# Mutational analysis of a nanobody designed against a PaaI family thioesterase

The target was a PaaI family thioesterase from Microscillaceae.

Target sequence: MQDFKKWNLDTFYQWAGLEIVEFRPGYTKILLHVEAHHRGGGGTNAINGGIVAYLFDGLLGACAVSVWDEDTIGQLTVALNIQYLGMLVAEKQVMGEAKVVKKGKSTIFLEGWVYDETGTLCVNCNGIFRLRQKKKQAE

Starting nanobody (VHH) binder, numbered sequentially along the chain: DVQLVESGGGVVQPGGSLRLSCVASGYPVSGLIVGWYRQAPGKEREKVAHINPSLLTKYADSAKGRFTISRDESKNTVYLQMNSLRPEDTAAYYCRAGKVFSEVYYWGQGTLVTVSS

Folding the sequences together gives this model.
Amino acid sequence: MQDFKKWNLDTFYQWAGLEIVEFRPGYTKILLHVEAHHRGGGGTNAINGGIVAYLFDGLLGACAVSVWDEDTIGQLTVALNIQYLGMLVAEKQVMGEAKVVKKGKSTIFLEGWVYDETGTLCVNCNGIFRLRQKKKQAE
Amino acid sequence: DVQLVESGGGVVQPGGSLRLSCVASGYPVSGLIVGWYRQAPGKEREKVAHINPSLLTKYADSAKGRFTISRDESKNTVYLQMNSLRPEDTAAYYCRAGKVFSEVYYWGQGTLVTVSS
């Protein structure tokens, strides 16, 4: 079984209550452990749309790393295109998953989906990441 | 820093098998991109295979169908299973590791594989 411990200790994930729970080539699953500050203002239980955007960056970002080649040394988010399809209401946790749609040499295209606790799709995303590669002559 | 120690090399007949081990210390192997490389006498070092943190594998054309790279996180070890060995596989085999989001590579000292009839 994969050891997710090193990945999940990254401050980006810990700060937001995010936990990678599946990490395999071209596919990633994430949980958000819901706290009060994740919810919309004014007493609503719905998860704030900005929190969902943060979640997608972490989720699609991890999914992009899952297909790095031997000389890939970094990546940058180019685009997150998010469609808020329904209210995301959850008491304890939110689940998201992502997959790689296409991997080029320096660009990765991904899709992501976020579900409520009943498994209903509430938000989807298309993402683009640009890879940084190390030159081979420097070996 | 990451330390790598290769083992499992030896002398085998054509058609035989060997399993090479690359034991990593100082960093979890699950956070490394690990590759096997080889260098035959008088030749440049060439890639054989690599495995990334998600277990995605890639192979050089010369290795496809005969070699398998794998990872055992409990032993912090990456293996190269080499089957159907040929005389042209004779080389010193080296393990290379890089941390995710790092430009630094670490090399082992190598293990010798000789395939002769």

All structures and all gains or losses in binding were computational predictions, and none was checked by experiment.

## Trial 1. Positions 50 and 52

Two CDR2 mutations, H to Q at position 50 and N to T at position 52, gave a large predicted loss against the starting design, which remained the running best. Binder H50 had rested against target E70 and hydrogen-bonded to it, while binder N52 had hydrogen-bonded to the backbone of target S66 and W68. The variant could not be placed reliably on the target. Glutamine and threonine are both polar, but their different shapes may have put these bonds out of reach; either mutation could have been responsible.

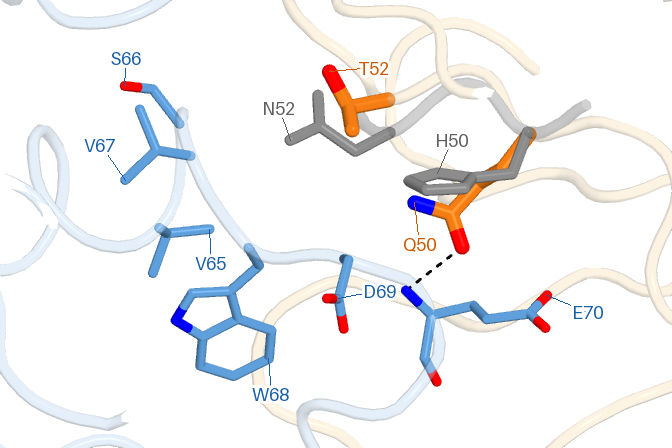
Binder mutations H to Q at position 50 and N to T at position 52, with old side chains in gray, new ones in orange and target residues V65 to E70 in blue. Each close-up shows one of several predicted models, with close polar atoms joined by dashes; the text follows the consensus of the predictions, so the two can differ.

## Trial 2. Position 31

Changing G to L at position 31, in CDR1, produced a predicted gain. Binder G31 had made no consistent contact with the target, whereas L31 lay against W7 on a target helix. The added aliphatic side chain probably helped by covering part of the tryptophan's nonpolar ring. This variant became the running best.

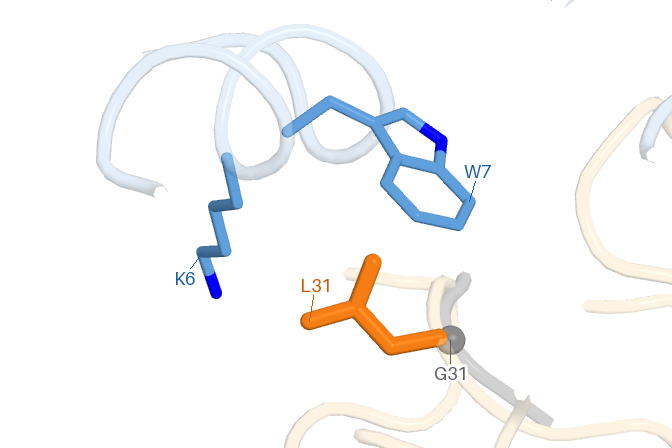
Binder mutation G to L at position 31, with target K6 and W7.

## Trial 3. Position 102

The CDR3 mutation S to T at position 102 caused a large predicted loss and was dropped. Binder S102 had formed a backbone-to-backbone hydrogen bond with I73 on a target strand, but T102 only grazed that residue. Binder V100 also lost contact with target W7, the hydrogen bond from binder S30 moved from the backbone of target D3 to its side chain, and binder Y105 gained one to the backbone of target E70. Threonine branches close to the main chain and may have disturbed the loop shape that paired with the strand.

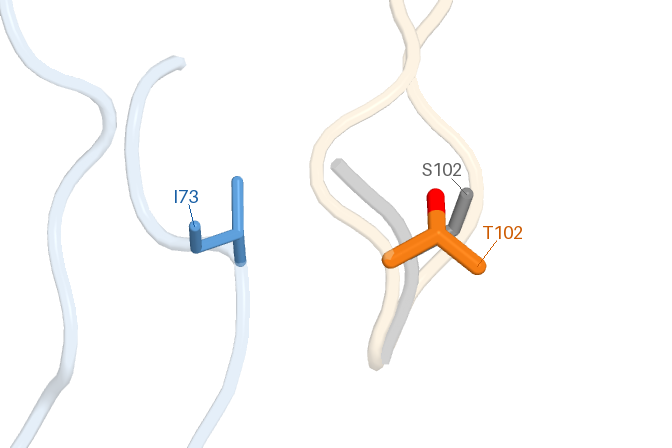
Binder mutation S to T at position 102, with target I73.

## Trial 4. Positions 50 and 102

Combining H to R at position 50 with S to T at position 102 led to a large predicted loss, leaving the running best unchanged. Binder H50 in CDR2 had lain against target E70, and binder S102 in CDR3 had paired with the backbone of target I73. No dependable model of the new complex emerged. Arginine might be expected to suit a nearby glutamate, but it did not rescue T102, which had been very costly alone. Its own effect remained unknown.

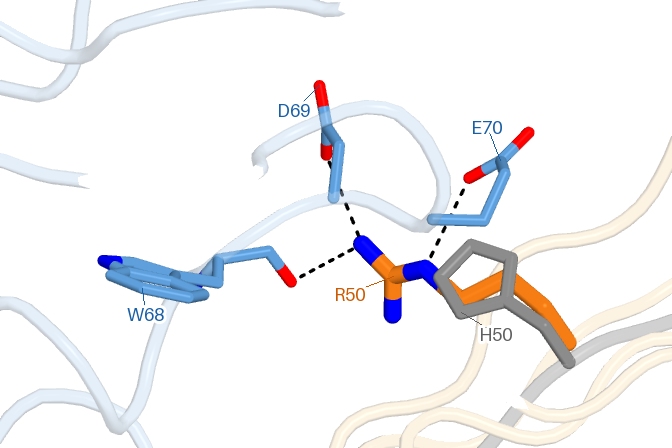
Binder mutation H to R at position 50, with target W68, D69 and E70.

## Trial 5. Position 102

Mutating S to D at position 102 resulted in a predicted loss, though a smaller one than with threonine, and serine was retained. The backbone hydrogen bond to target I73 again gave way to a marginal contact. Because aspartate lacks threonine's branch next to the main chain, that branch could not be the whole explanation. The loop seemed to favor the small size of serine.

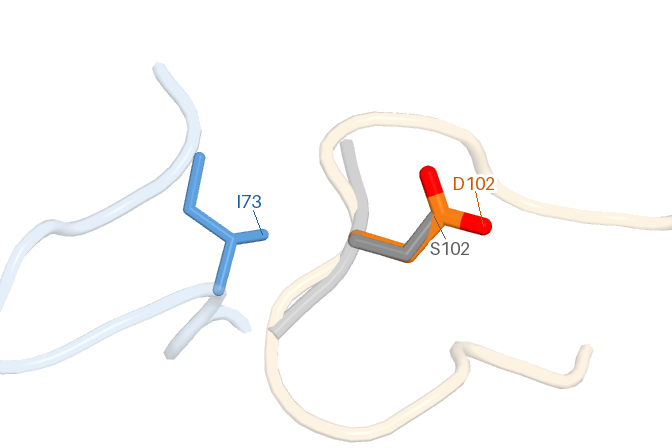
Binder mutation S to D at position 102, with target I73.

## Trial 6. Position 102

With S to Y at position 102, the predicted loss was large, and the running best stood. The variant's position on the target was too uncertain to show what became of the bond to target I73. All three replacements were larger than serine and all fared worse, suggesting that this part of CDR3 could not accept extra bulk while pairing with the target strand.

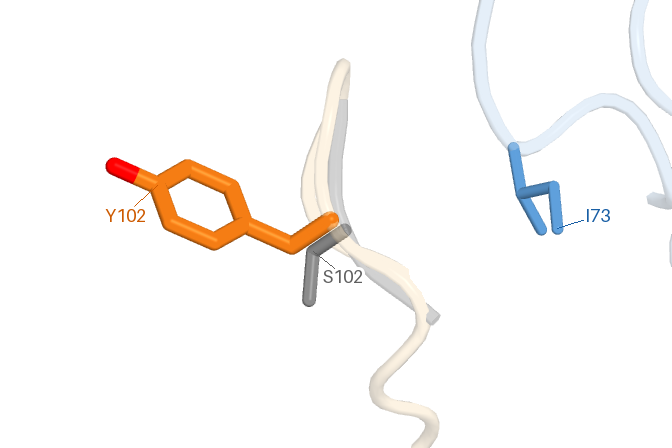
Binder mutation S to Y at position 102, with target I73.

## Trial 7. Positions 28 and 56

P to T at position 28 in CDR1 and L to V at position 56 in CDR2 together brought a large predicted loss, and neither was kept. Binder P28 had sat against target K6, and binder L56 against target P25 and V67. The new contacts could not be modelled with confidence. The shorter valine may have failed to reach across the nonpolar patch that leucine covered, but its effect was not separated from that of T28.

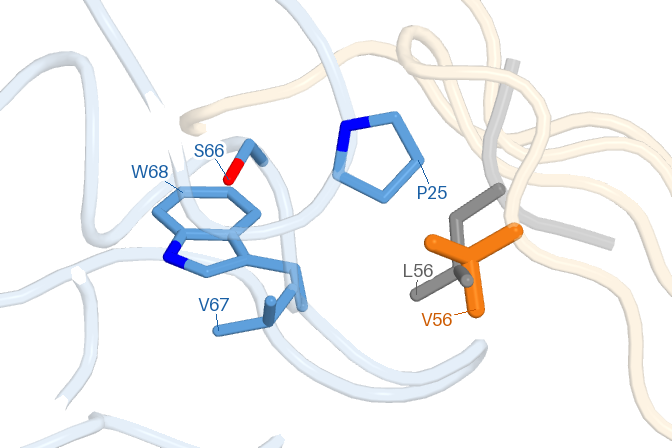
Binder mutation L to V at position 56, with target P25, S66, V67 and W68.

## Trial 8. Positions 28 and 98

P to S at position 28 in CDR1 and G to H at position 98 in CDR3 together brought a predicted gain, and both entered the running best. Binder S28 preserved proline's contact with target K6. Binder G98 had lacked a lasting partner, whereas H98 hydrogen-bonded to the backbone of target T72. Binder H50 also came into contact with target D69. Histidine's polar ring suits exposed backbone in a loop, making the new bond a plausible contributor, although neither mutation was tested alone.

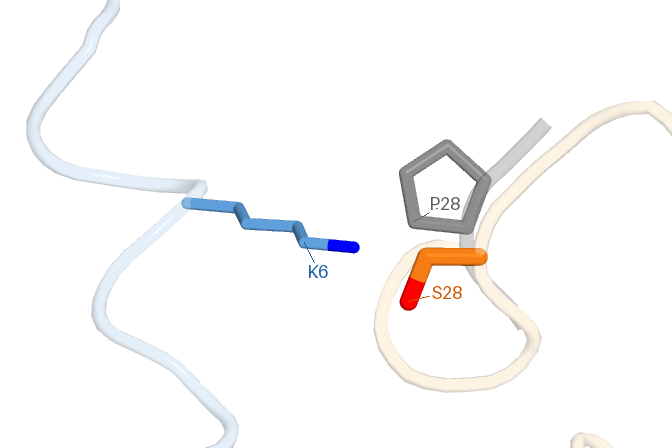
Binder mutation P to S at position 28, with target K6.

## Trial 9. Positions 33 and 101

The variant carrying I to V at position 33 in CDR1 and F to R at position 101 in CDR3 showed a large predicted loss and was discarded. Binder I33 had contacted target W68 and E70, while binder F101 had covered target V65, W68, G74 and Q75. No reliable bound arrangement was found. Shortening one side chain and exchanging an aromatic ring for a charged group could each have spoiled the hydrophobic packing around target W68.

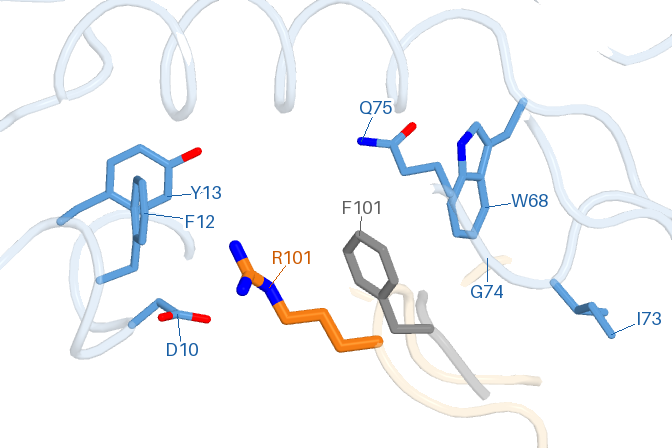
Binder mutation F to R at position 101, with target residues including W68, I73, G74 and Q75.

## Trial 10. Positions 98 and 100

Two CDR3 mutations, H to K at position 98 and V to A at position 100, yielded a large predicted loss and were not carried forward. Binder K98 kept the hydrogen bond to the backbone of target T72 and also reached target I73. Binder V100 had contacted target W7, V65 and W68, but A100 retained only W7. A hydrogen bond to the backbone of target D3 passed from binder S30 to binder E73. Reduced nonpolar packing at position 100 was a likely explanation, though a cost from lysine could not be excluded.

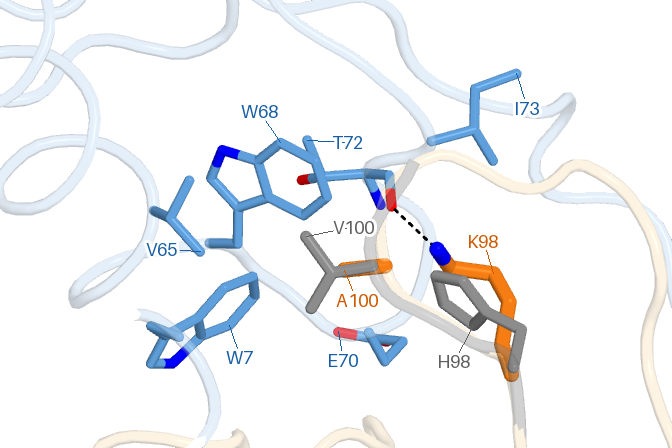
Binder mutations H to K at position 98 and V to A at position 100, with target residues including W7, V65, W68, T72 and I73.

## Trial 11. Positions 30 and 96

After S to K at position 30 in CDR1 and R to E at position 96 in CDR3, there was a large predicted loss, so the running best was kept. Binder S30 had touched target D3 and hydrogen-bonded to its backbone, while K30 found no stable partner. Binder R96 had formed a salt bridge with target D71 and a hydrogen bond to the backbone of target E70, whereas E96 merely brushed target K136. In the binder framework, K58 lost its salt bridge to target D69, and E73 its contact with target D3. Charge reversal beside this acidic target loop probably introduced repulsion, although K30 may have shared the blame.

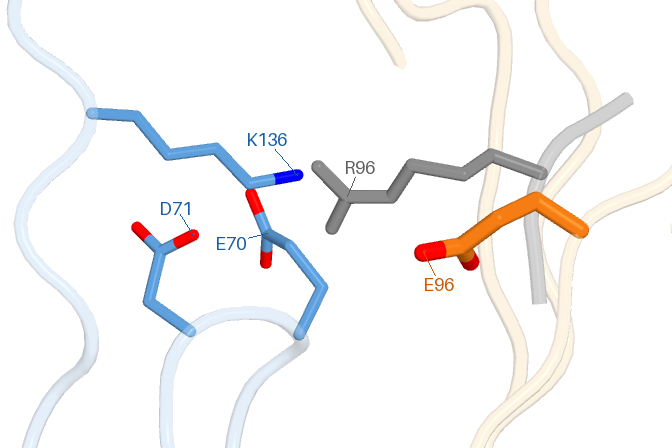
Binder mutation R to E at position 96, with target E70, D71 and K136.

## Trial 12. Position 55

Changing L to S at position 55, in CDR2, left predicted binding essentially unchanged, and leucine stayed. Binder L55 had only skimmed target P25, and S55 made similarly faint contact with target D3 and P25. Binder V100 lost its contact with target W7 at no evident cost. Position 55 appeared to be peripheral to the interface.

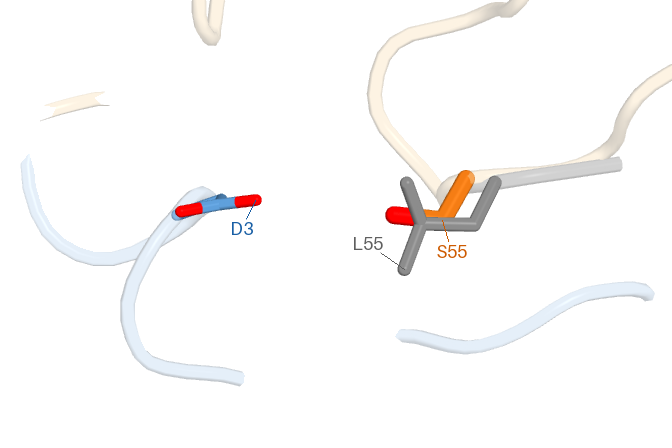
Binder mutation L to S at position 55, with target D3.

## Trial 13. Positions 28 and 30

Two CDR1 mutations, S to P at position 28 and S to G at position 30, yielded a predicted gain and a new running best. The restored binder P28 lay against target D3 as well as K6, and binder G30 hydrogen-bonded to D3 through its own backbone. Binder L31 gained contact with target D3, binder P53 met target W7, and binder E73 hydrogen-bonded to the D3 backbone. A rigid proline near a compact glycine may have let CDR1 settle closer to the target helix, but their contributions were not separated.

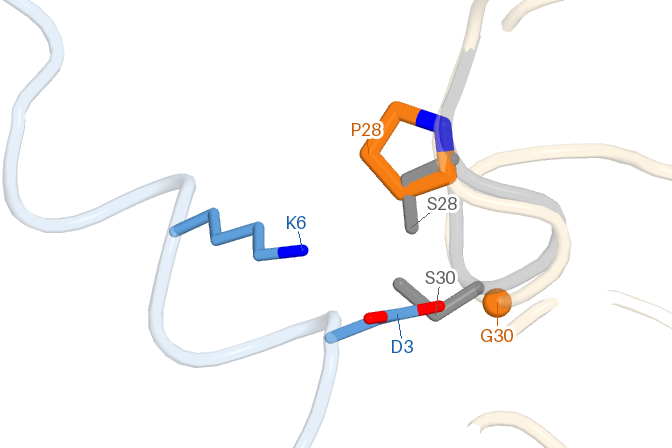
Binder mutations S to P at position 28 and S to G at position 30, with target D3 and K6.

## Trial 14. Position 105

The CDR3 mutation Y to F at position 105 made no appreciable difference to predicted binding and was not adopted. Removing the hydroxyl eliminated a hydrogen bond to target D71, but the ring stayed against target K134 and also met target I73. Binder E103 lost its backbone hydrogen bond to K134, and binder R96 came near the like charge of that lysine. The added packing may have offset these polar costs.

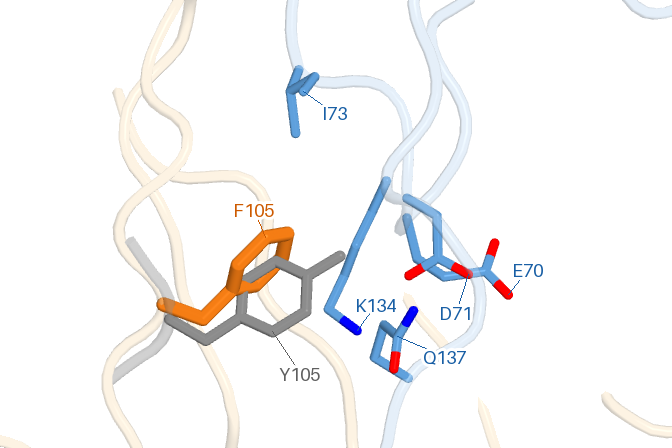
Binder mutation Y to F at position 105, with target residues including D71, I73 and K134.

## Trial 15. Positions 54 and 100

Pairing S to W at position 54 in CDR2 with V to E at position 100 in CDR3 gave a large predicted loss, and both were rejected. Binder S54 had nestled among target F23, R24, P25 and S66, hydrogen-bonding to the S66 backbone, and binder V100 had contacted target V65 and W68. The variant had no well-defined placement. Tryptophan may have been too bulky for its site, and glutamate poorly suited to a nonpolar surface; either could have explained the result.

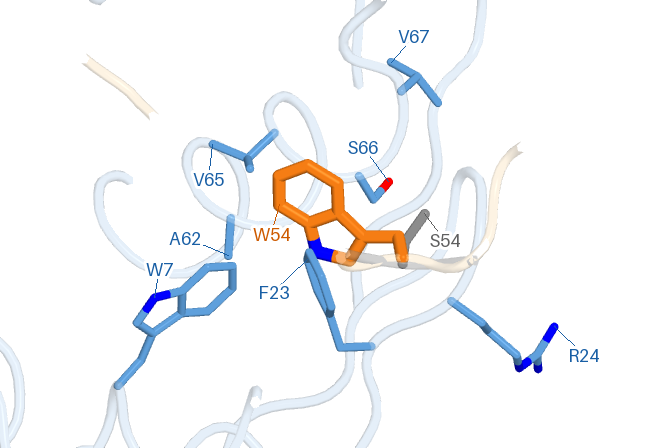
Binder mutation S to W at position 54, with the variant superimposed on the earlier design's pose, beside target residues including F23, R24 and S66.

## The final design

The best design overall came from trial 13 and showed a large predicted gain over the start, with a confidently modelled interface. It carried S to G at position 30, G to L at position 31 and G to H at position 98.

Final sequence: DVQLVESGGGVVQPGGSLRLSCVASGYPVGLLIVGWYRQAPGKEREKVAHINPSLLTKYADSAKGRFTISRDESKNTVYLQMNSLRPEDTAAYYCRAHKVFSEVYYWGQGTLVTVSS

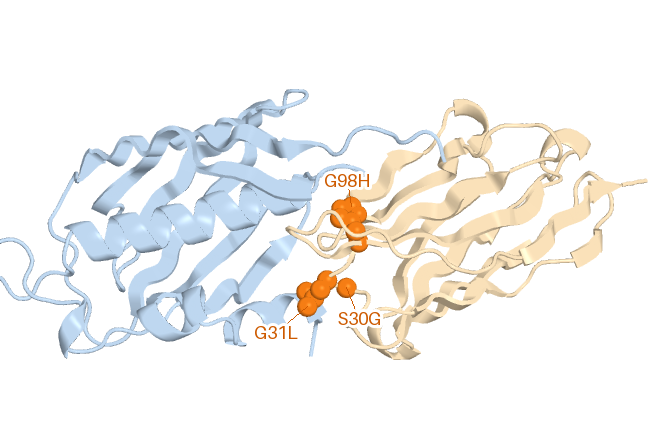
The whole final complex, with the target in pale blue, the binder in pale orange and side chains that differ from the start as orange spheres.

## What the predictions favored

The predictions favored hydrophobic binder side chains on the target's tryptophans: L31 on W7, and I33, V100 and F101 around W68. L31 was the only gain traced to a single mutation. Along the target's acidic loop, D69 to T72, they favored basic or hydrogen-bonding binder residues, namely K47, H50, R96 and H98. In CDR2, binder N52 supplied an amide for the target backbone, and L56 a nonpolar cover for target P25 and V67.

Small binder residues suited the close approaches: G30, together with P28, at target D3, S54 at target S66, and S102 at the backbone of target I73. Binder position 55 tolerated serine, and position 105 phenylalanine.

The clearest change to avoid was enlarging binder S102. Less directly, through paired mutations, the predictions also argued against an acid at binder position 96, charges at 100 or 101, bulk at 30 or 54, shorter side chains at 33, 56 or 100, and replacing H50 and N52 together.